The binder, a nanobody, covers a surface of human thioredoxin domain-containing protein 8 made mostly of loops, with helices and a strand contributing the rest.

Target sequence: MVQIIKDTNEFKTFLTAAGHKLAVVQFSSKRCGPCKRMFPVFHAMSVKYQNVFFANVDVNNSPELAETCHIKTIPTFQMFKKSQKVTLFSRIKRIICCYRSGFMSNLIFEFCGADAKKLEAKTQELM

Starting nanobody: EVQLVESGGGLVQAGGSLRLSCAASGFTFRVLLEYWYRQAPGKQRVVVASIDNRGDTDYSNSVKGRFTISRDNAKNTVYLQMNSLKPEDTAVYYCARQDKGGDMAYLHWGQGTQVTVSS

Backbone model:
């Protein structure tokens, strides 16, 4: 199931609910062609990977959230995991989204563009 | 790099009108979508109007019938005509646009212009 996130409070709640499980957030727009191609892929993944939390942020409806998360292109996929043992993935400090101080979830991977193979491969790797 | 500069804000009495402009400069890609947003004191930034590359417009319920978004492609400028202004329209108004670029869209944000509507 892909959760729709509309504001900062919903984003914080989503990351808290994911806990130590992988959270994958798609930043998109309904009028963006590449984003439209990724919507069915993202939905299918949400059904397939029931141990992973999937959410979508519409950058037009939630511009402050997109700005705070430093989104410059769409679609952009950000992956988060609560930090307990991130030494294998965090020798270089990772960019922590604006919501770090409240729920301690780390941005552990980010990529841009409508690349379904990369999205699924990284989800499998990091889940 | 595209830069968006808003202008036309100011102080106006309730019932008055203002026209905001958003001029784009720098290298430009093909525009997909342009928006006006506003942020009232202590509130989150919300969409008030949008116009796509076909000229189709959309408005929030709070401004529908009072505000009009339009675009002049020759000047690379988007306008927001604001009529019948109310004190609740007081906010910083931002323009934003999405440009087509290969397998993604690029997002650009303006710096904002203040609109204050006195009762």
């Amino acid at each position: 199931m892909v959760q729709i996130i509309k504001d900062t409070n919903e984003f914080k709640t989503f990351l808290t609910a994911a806990g130590h499980k992988l959270a994958v957030v798609q930043f998109s727009s309904k009028r963006c062609g590449p984003c439209k191609r990724m919507f069915p892929v993202f939905h299918a993944m949400s059904v397939k990977y029931q141990n992973v939390f999937f959410a979508n942020v519409d950058v037009n409806n939630s511009p402050e959230l997109a700005e705070t998360c430093h989104i410059k292109t769409i679609p952009t996929f950000q992956m988060f995991k609560k930090s307990q043992k991130v030494t294998l993935f965090s020798r270089i400090k990772r960019i922590i989204c604006c919501y770090r101080s409240g729920f301690m979830s780390n941005l552990i991977f980010e990529f841009c563009g409508a690349d379904a193979k990369k999205l699924e491969a990284k989800t499998q790797e990091l889940m | 790099e595209v830069q968006l500069v808003e202008s036309g804000g100011g102080l106006v009495q309730a019932g008055g009108s203002l026209r905001l402009s958003c001029a784009a400069s720098g290298f430009t890609f093909r525009v997909l979508l342009e928006y006006w947003y506003r942020q009232a004191p202590g509130k989150q930034r919300v969409v008030v109007a949008s116009i796509d590359n076909r000229g189709d417009t959309d408005y929030s319920n709070s401004v529908k019938g009072r505000f009009t978004i339009s675009r002049d492609n020759a000047k690379n400028t988007v306008y927001l005509q604001m009529n019948s202004l109310k004190p609740e329209d007081t906010a910083v108004y931002y323009c934003a646009r999405q440009d087509k670029g290969g397998d993604m869209a690029y997002l650009h944000w303006g710096q904002g212009t203040q609109v204050t509507v006195s009762s």

Numbering runs sequentially along each chain, without an antibody scheme. The binder's CDR3 lies along target Lys72 to Ile74, CDR1 and CDR2 reach target Arg31, and CDR1 and CDR3 meet target Asn60. The framework rests against the target helix bearing Pro63 and Glu67. All structures here, and all verdicts on whether a swap strengthens, weakens or maintains binding, are computed rather than measured.

## Trial 1: A105R

Binder Ala105, in CDR3, touches target Ile74, and their backbones hydrogen-bond. What does A105R do?

Result: Predicted affinity falls, and the binder cannot be placed reliably. A long, charged side chain probably fits poorly against this nonpolar spot. The starting nanobody remains the working design.

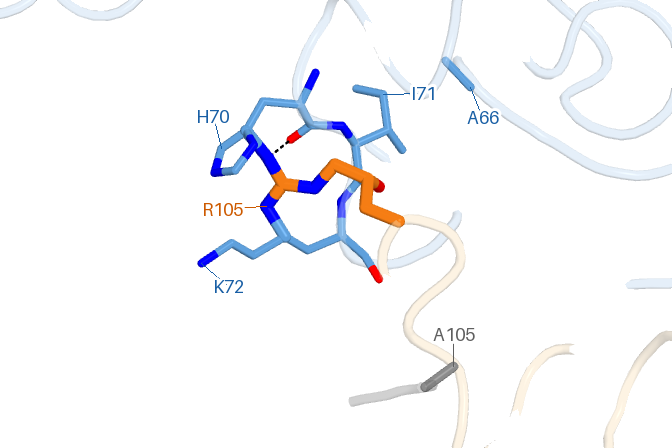
A105R near target Ala66, His70, Ile71 and Lys72, with the earlier binder overlaid on the new pose (old side chain gray, new orange, target blue). Here and below, any dashes link polar atoms that lie close in one sampled model; the text follows the consensus of the predictions, so the two can differ.

## Trial 2: D56Y/D103F

Binder Asp56, in CDR2, has no lasting target contact. Asp103, in CDR3, forms a salt bridge with target Arg37 and hydrogen-bonds to the Ala114 backbone. How does D56Y/D103F fare?

Result: The pair is expected to reduce affinity, and no dependable pose emerges. Phenylalanine cannot make Asp103's polar bonds, a plausible cause, though neither swap is tested alone.

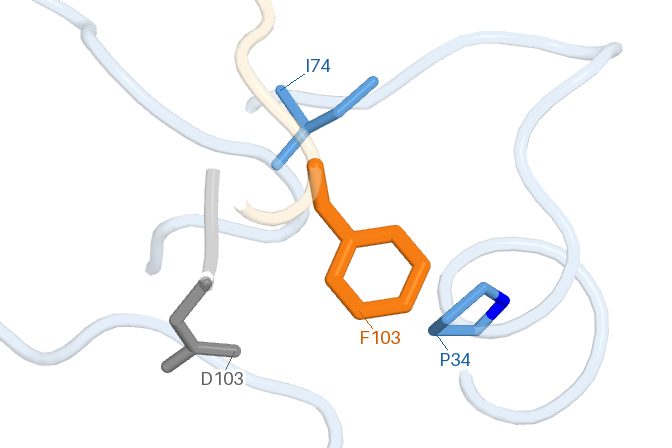
D103F near target Pro34 and Ile74, with the earlier binder overlaid on the new pose.

## Trial 3: A105L

Binder Ala105 offers target Ile74 a small nonpolar side chain. What follows when A105L enlarges it?

Result: Predicted affinity drops, and the binding mode becomes uncertain. Since uncharged leucine also loses ground, size or shape seems to matter here.

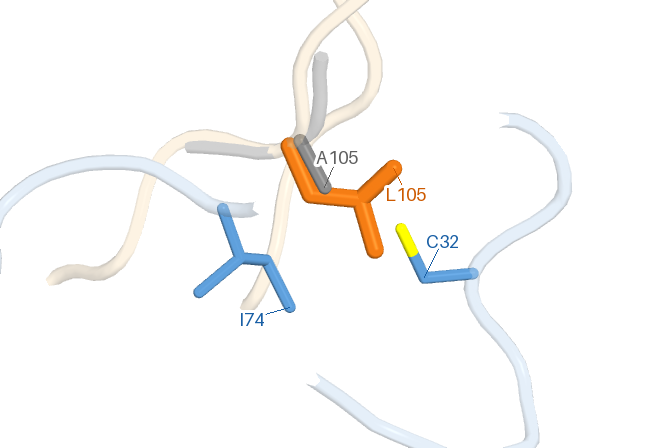
A105L beside target Cys32 and Ile74.

## Trial 4: M104I

Binder Met104, in CDR3, lies against target Thr73 and Cys112. What is the effect of M104I?

Result: Predicted affinity holds steady, and the swap is not kept. Isoleucine touches the same residues, apparently an adequate stand-in. Elsewhere, binder Tyr37 and Gln39 gain hydrogen bonds, while Asp52 and Gln98 lose polar links.

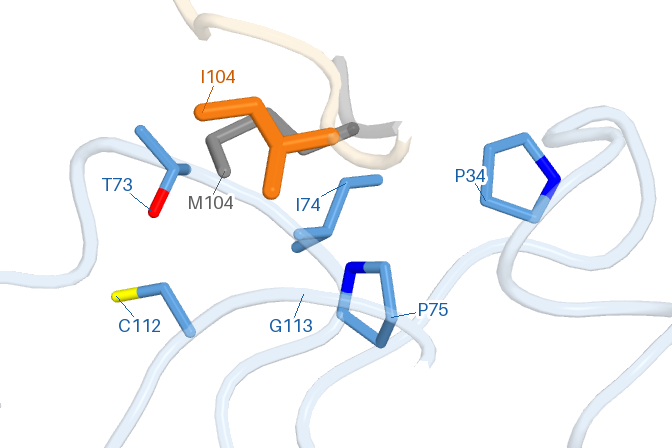
M104I among target Thr73, Pro75 and Cys112.

## Trial 5: L107W

Binder Leu107, in CDR3, nestles among target Val59, Ile71, Lys72 and Ile74, pairing backbones with Lys72. What happens with L107W?

Result: This swap is expected to reduce affinity. No trustworthy pose is found, perhaps because tryptophan's broad rings exceed the space that leucine fills.

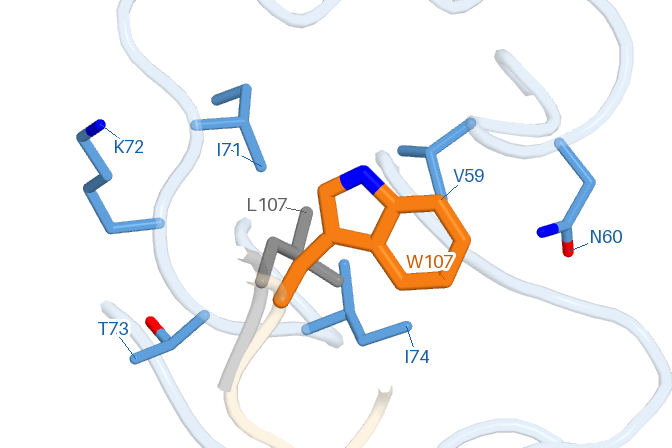
L107W with target Val59, Ile71, Lys72 and Ile74.

## Trial 6: Q98T/Y106Q

In the binder's CDR3, Gln98 hydrogen-bonds to target Asn60, and Tyr106 leans on target Thr73. Where does Q98T/Y106Q lead?

Result: Predicted affinity falls, leaving the binder's placement unclear. Threonine may be too short to reach Asn60, but the two swaps' effects cannot be separated here.

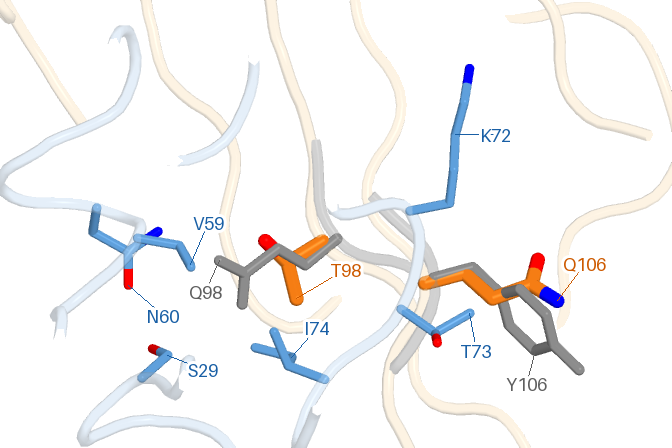
Q98T/Y106Q with target Asn60, Lys72 and Thr73.

## Trial 7: Y106A

Binder Tyr106 rests on target Thr73. What comes of removing its ring with Y106A?

Result: Affinity is predicted to stay about the same, and tyrosine is retained. Alanine only grazes target Lys72 and Thr73, while polar contacts elsewhere shift as in trial 4. The ring appears dispensable, which casts some suspicion on Q98T in trial 6.

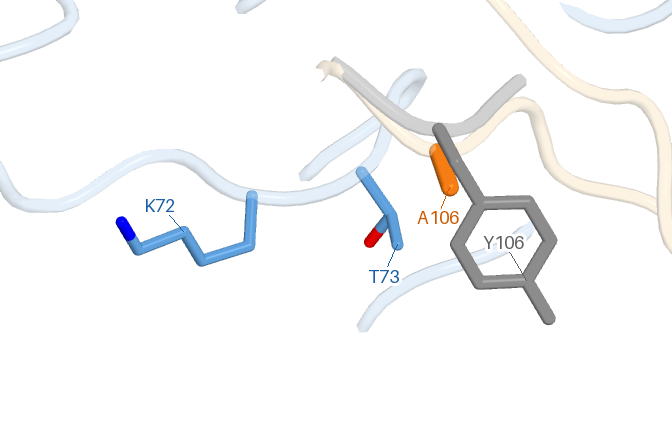
Y106A beside target Lys72 and Thr73.

## Trial 8: M104Q

Binder Met104 touches target Thr73 and Cys112 without hydrogen bonding. How does the polar swap M104Q compare?

Result: Predicted affinity rises, and M104Q enters the working design. Glutamine stays against Thr73 and hydrogen-bonds to it, while binder Arg45 gains contact with target Glu64. An amide with roughly methionine's reach plausibly suits the polar threonine.

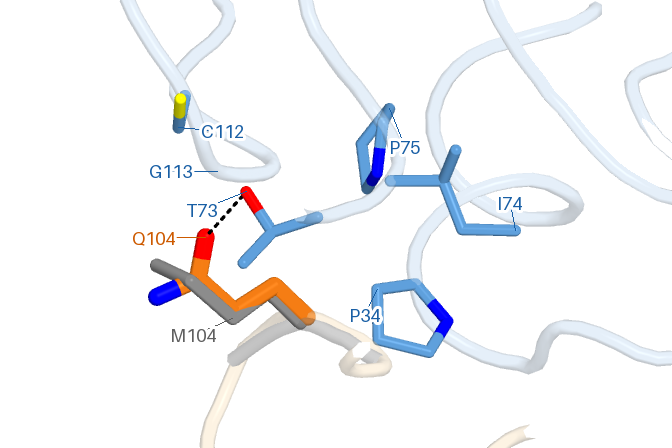
M104Q among target Thr73, Cys112 and Gly113.

## Trial 9: Q98H

Binder Gln98 hydrogen-bonds to target Asn60 in the starting complex. What does Q98H do to the working design?

Result: Predicted affinity falls steeply, with no reliable pose. Histidine can form hydrogen bonds, but its rigid ring may not position them as glutamine's flexible arm does.

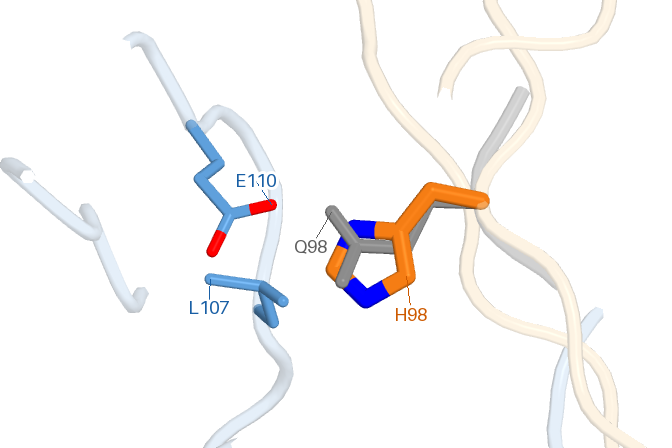
Q98H near the target's own Leu107 and Glu110, with the earlier binder overlaid on the new pose.

## Trial 10: D52S/A105V

Binder Asp52, in CDR2, now only brushes target Arg31, and binder Ala105 still sits on target Ile74. What does D52S/A105V bring?

Result: The pair is expected to enhance affinity greatly, and both swaps are carried forward. Val105 keeps the packing and backbone bond with Ile74 and also reaches target Cys32. Ser52 makes no stable contact, but binder Ser50 now hydrogen-bonds to Arg31, and Gln104 touches target Cys112. Compact valine may fill a gap that leucine and arginine overrun, although neither swap can be credited alone.

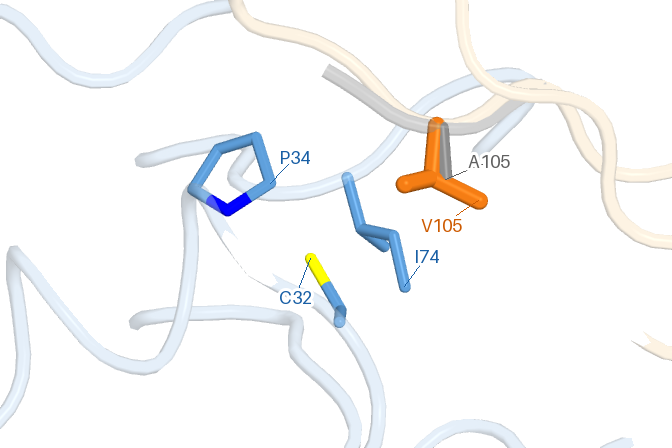
A105V with target Cys32, Pro34 and Ile74.

## Trial 11: Q104I

Binder Gln104 hydrogen-bonds to target Thr73 and touches Cys112 and Gly113. How does Q104I fare?

Result: Predicted affinity is essentially unchanged, so glutamine stays. Isoleucine contacts only Thr73, and binder Tyr37 and Asp103 lose bonds to the target backbone. Binder Lys100 and Val105 meanwhile reach target Pro34, possibly compensating. The Thr73 hydrogen bond seems optional in this setting.

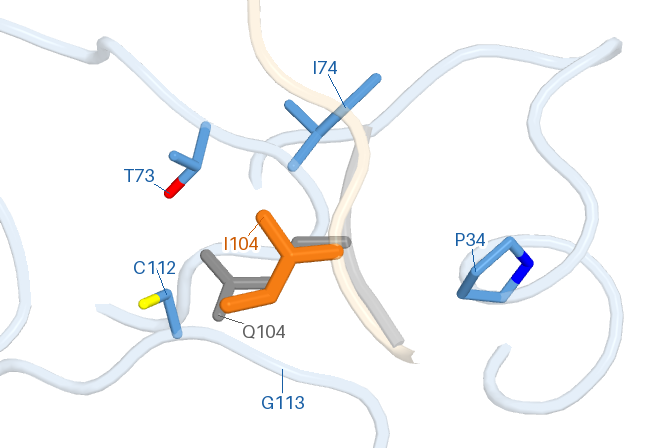
Q104I among target Pro34, Thr73 and Cys112.

## Trial 12: L107E

Binder Leu107 sits against target Val59, Lys72 and Ile74. What happens when L107E puts a negative charge there?

Result: A large fall in affinity is predicted, and the pose is uncertain. Burying a carboxylate against valine and isoleucine probably costs more than nearby Lys72 could repay.

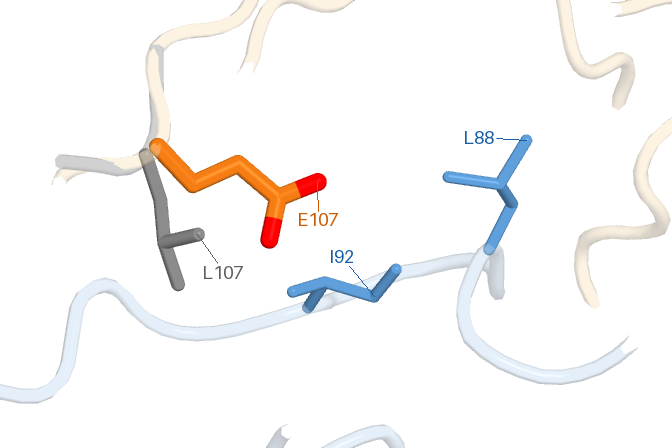
L107E near target Leu88 and Ile92, with the earlier binder overlaid on the new pose.

## Trial 13: V105M

Binder Val105 touches target Cys32 and Ile74, pairing backbones with the latter. What is the effect of V105M?

Result: Methionine is expected to reduce affinity. It keeps the same contacts, so these do not explain the loss, though it fits the pattern of longer side chains faring worse here.

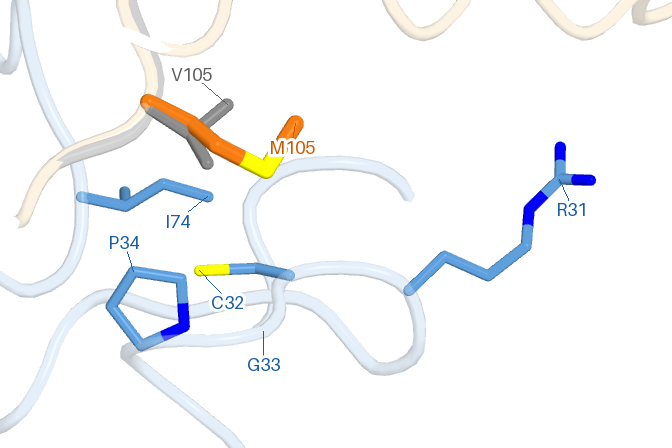
V105M beside target Cys32, Pro34 and Ile74.

## Trial 14: L107Y

Binder Leu107 presents a branched aliphatic side chain to target Val59, Lys72 and Ile74. How does the aromatic swap L107Y compare?

Result: Predicted affinity drops sharply, and the binder finds no convincing position. As with tryptophan, a large flat ring is probably the wrong shape for this hollow.

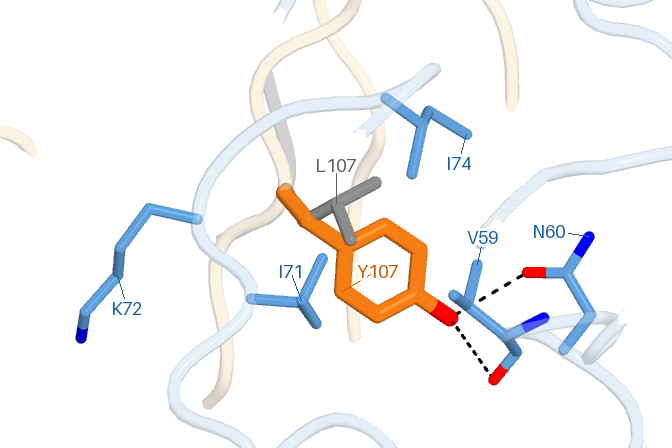
L107Y with target Val59, Ile71, Lys72 and Ile74.

## Trial 15: Y35D

Binder Tyr35, in CDR1, both presses against target Asn60 and hydrogen-bonds to it. What follows from Y35D?

Result: The swap is expected to reduce affinity severely. Aspartate scarcely reaches target Arg31 and Asn60, and their respective hydrogen bonds with binder Ser50 and Gln98 vanish. Tyrosine likely supports this whole polar network.

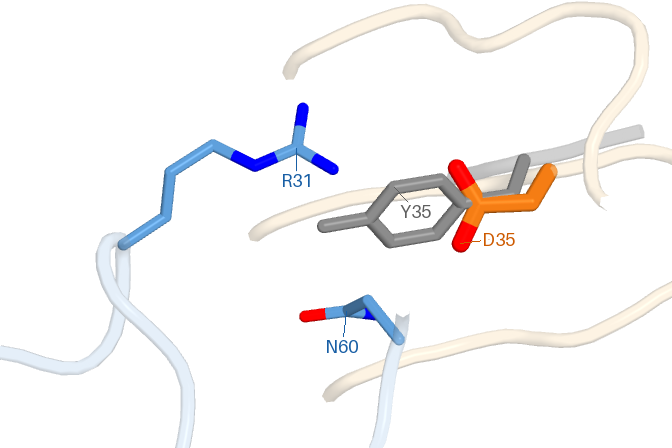
Y35D with target Arg31 and Asn60.

## Trial 16: R30S/Q104I

Binder Arg30, in CDR1, has no persistent target partner, while Gln104 meets target Thr73, Cys112 and Gly113. Where does R30S/Q104I lead?

Result: Predicted affinity stays level, and neither swap is adopted. Ser30 is likewise unengaged, Ile104 touches Thr73 and Cys112, and binder Tyr37 loses contact with target Pro63. Read with trial 11, this suggests that position 30 matters little.

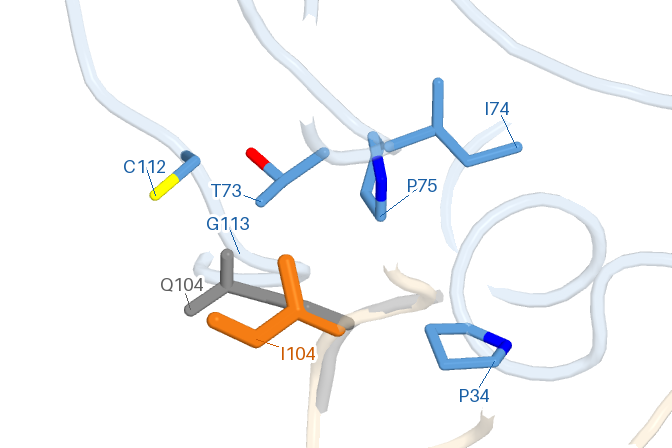
Q104I among target Thr73, Pro75 and Cys112.

## Trial 17: L107N

Binder Leu107 contacts target Val59, Lys72 and Ile74. What does L107N, similar in size but polar, do?

Result: Predicted affinity falls a long way, and no pose is well supported. Bulk is an unlikely culprit here, so the site appears to need nonpolar character as well as fit.

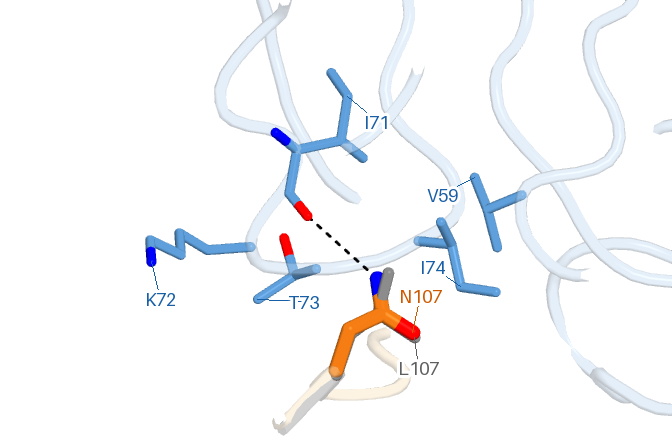
L107N with target Val59, Ile71, Lys72 and Ile74.

## Trial 18: K100I

Binder Lys100, in CDR3, makes no sustained target contact in the working design. What happens with K100I?

Result: Predicted affinity rises, and the swap joins the working design. Ile100 settles against target Pro34, whose nonpolar ring probably suits isoleucine better than a mobile, charged lysine.

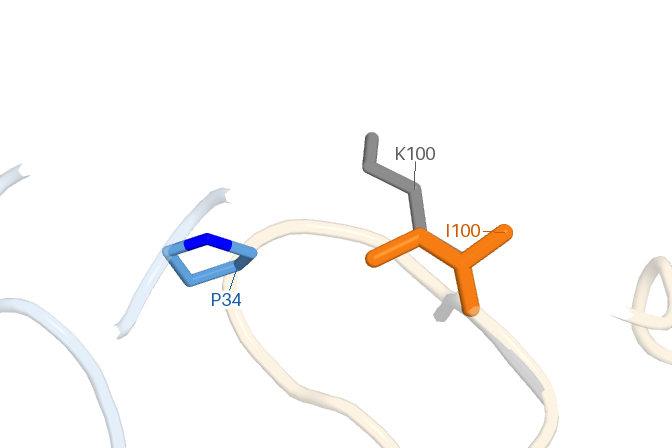
K100I beside target Pro34.

## What this target wants

The best design overall carries D52S/K100I/M104Q/A105V, and its predicted affinity is far above that of the starting nanobody.

Final sequence: EVQLVESGGGLVQAGGSLRLSCAASGFTFRVLLEYWYRQAPGKQRVVVASISNRGDTDYSNSVKGRFTISRDNAKNTVYLQMNSLKPEDTAVYYCARQDIGGDQVYLHWGQGTQVTVSS

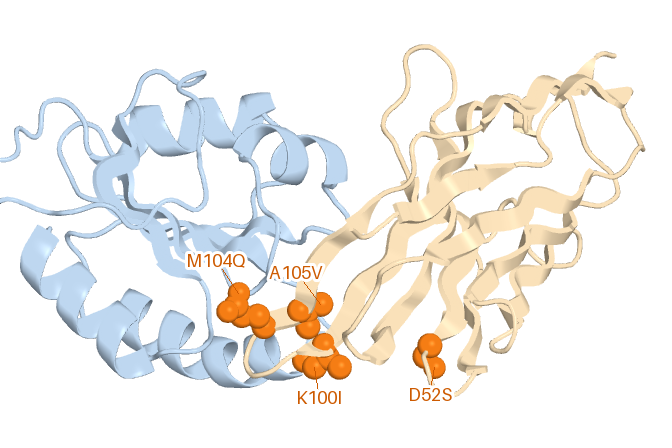
The whole final complex, with the target pale blue, the binder pale orange and the side chains changed from the start as orange spheres.

The predictions favor a CDR3 whose backbone pairs with target Lys72 and Ile74, flanked by closely fitting nonpolar side chains. That means leucine at binder position 107 against target Val59 and Ile74, and isoleucine at 100 against target Pro34. Position 105 favors a compact residue, with valine, introduced alongside Ser52, faring best.

Around this core, they favor keeping binder Tyr35 and Gln98 hydrogen-bonded to target Asn60 and, less certainly, Asp103 bonded to the target backbone at Ala114. Glutamine suits binder position 104, though isoleucine matches it in the later setting, and positions 30 and 106 appear tolerant. The binder's framework residues Tyr37, Gln39, Arg45 and Trp109 line the target helix at Pro63, Glu64 and Glu67, while its Leu33 and Ser50 meet target Arg31, but no trial varies them.

The predictions argue against aromatic, polar or charged replacements at binder position 107, long side chains at 105, histidine at 98 and aspartate at 35.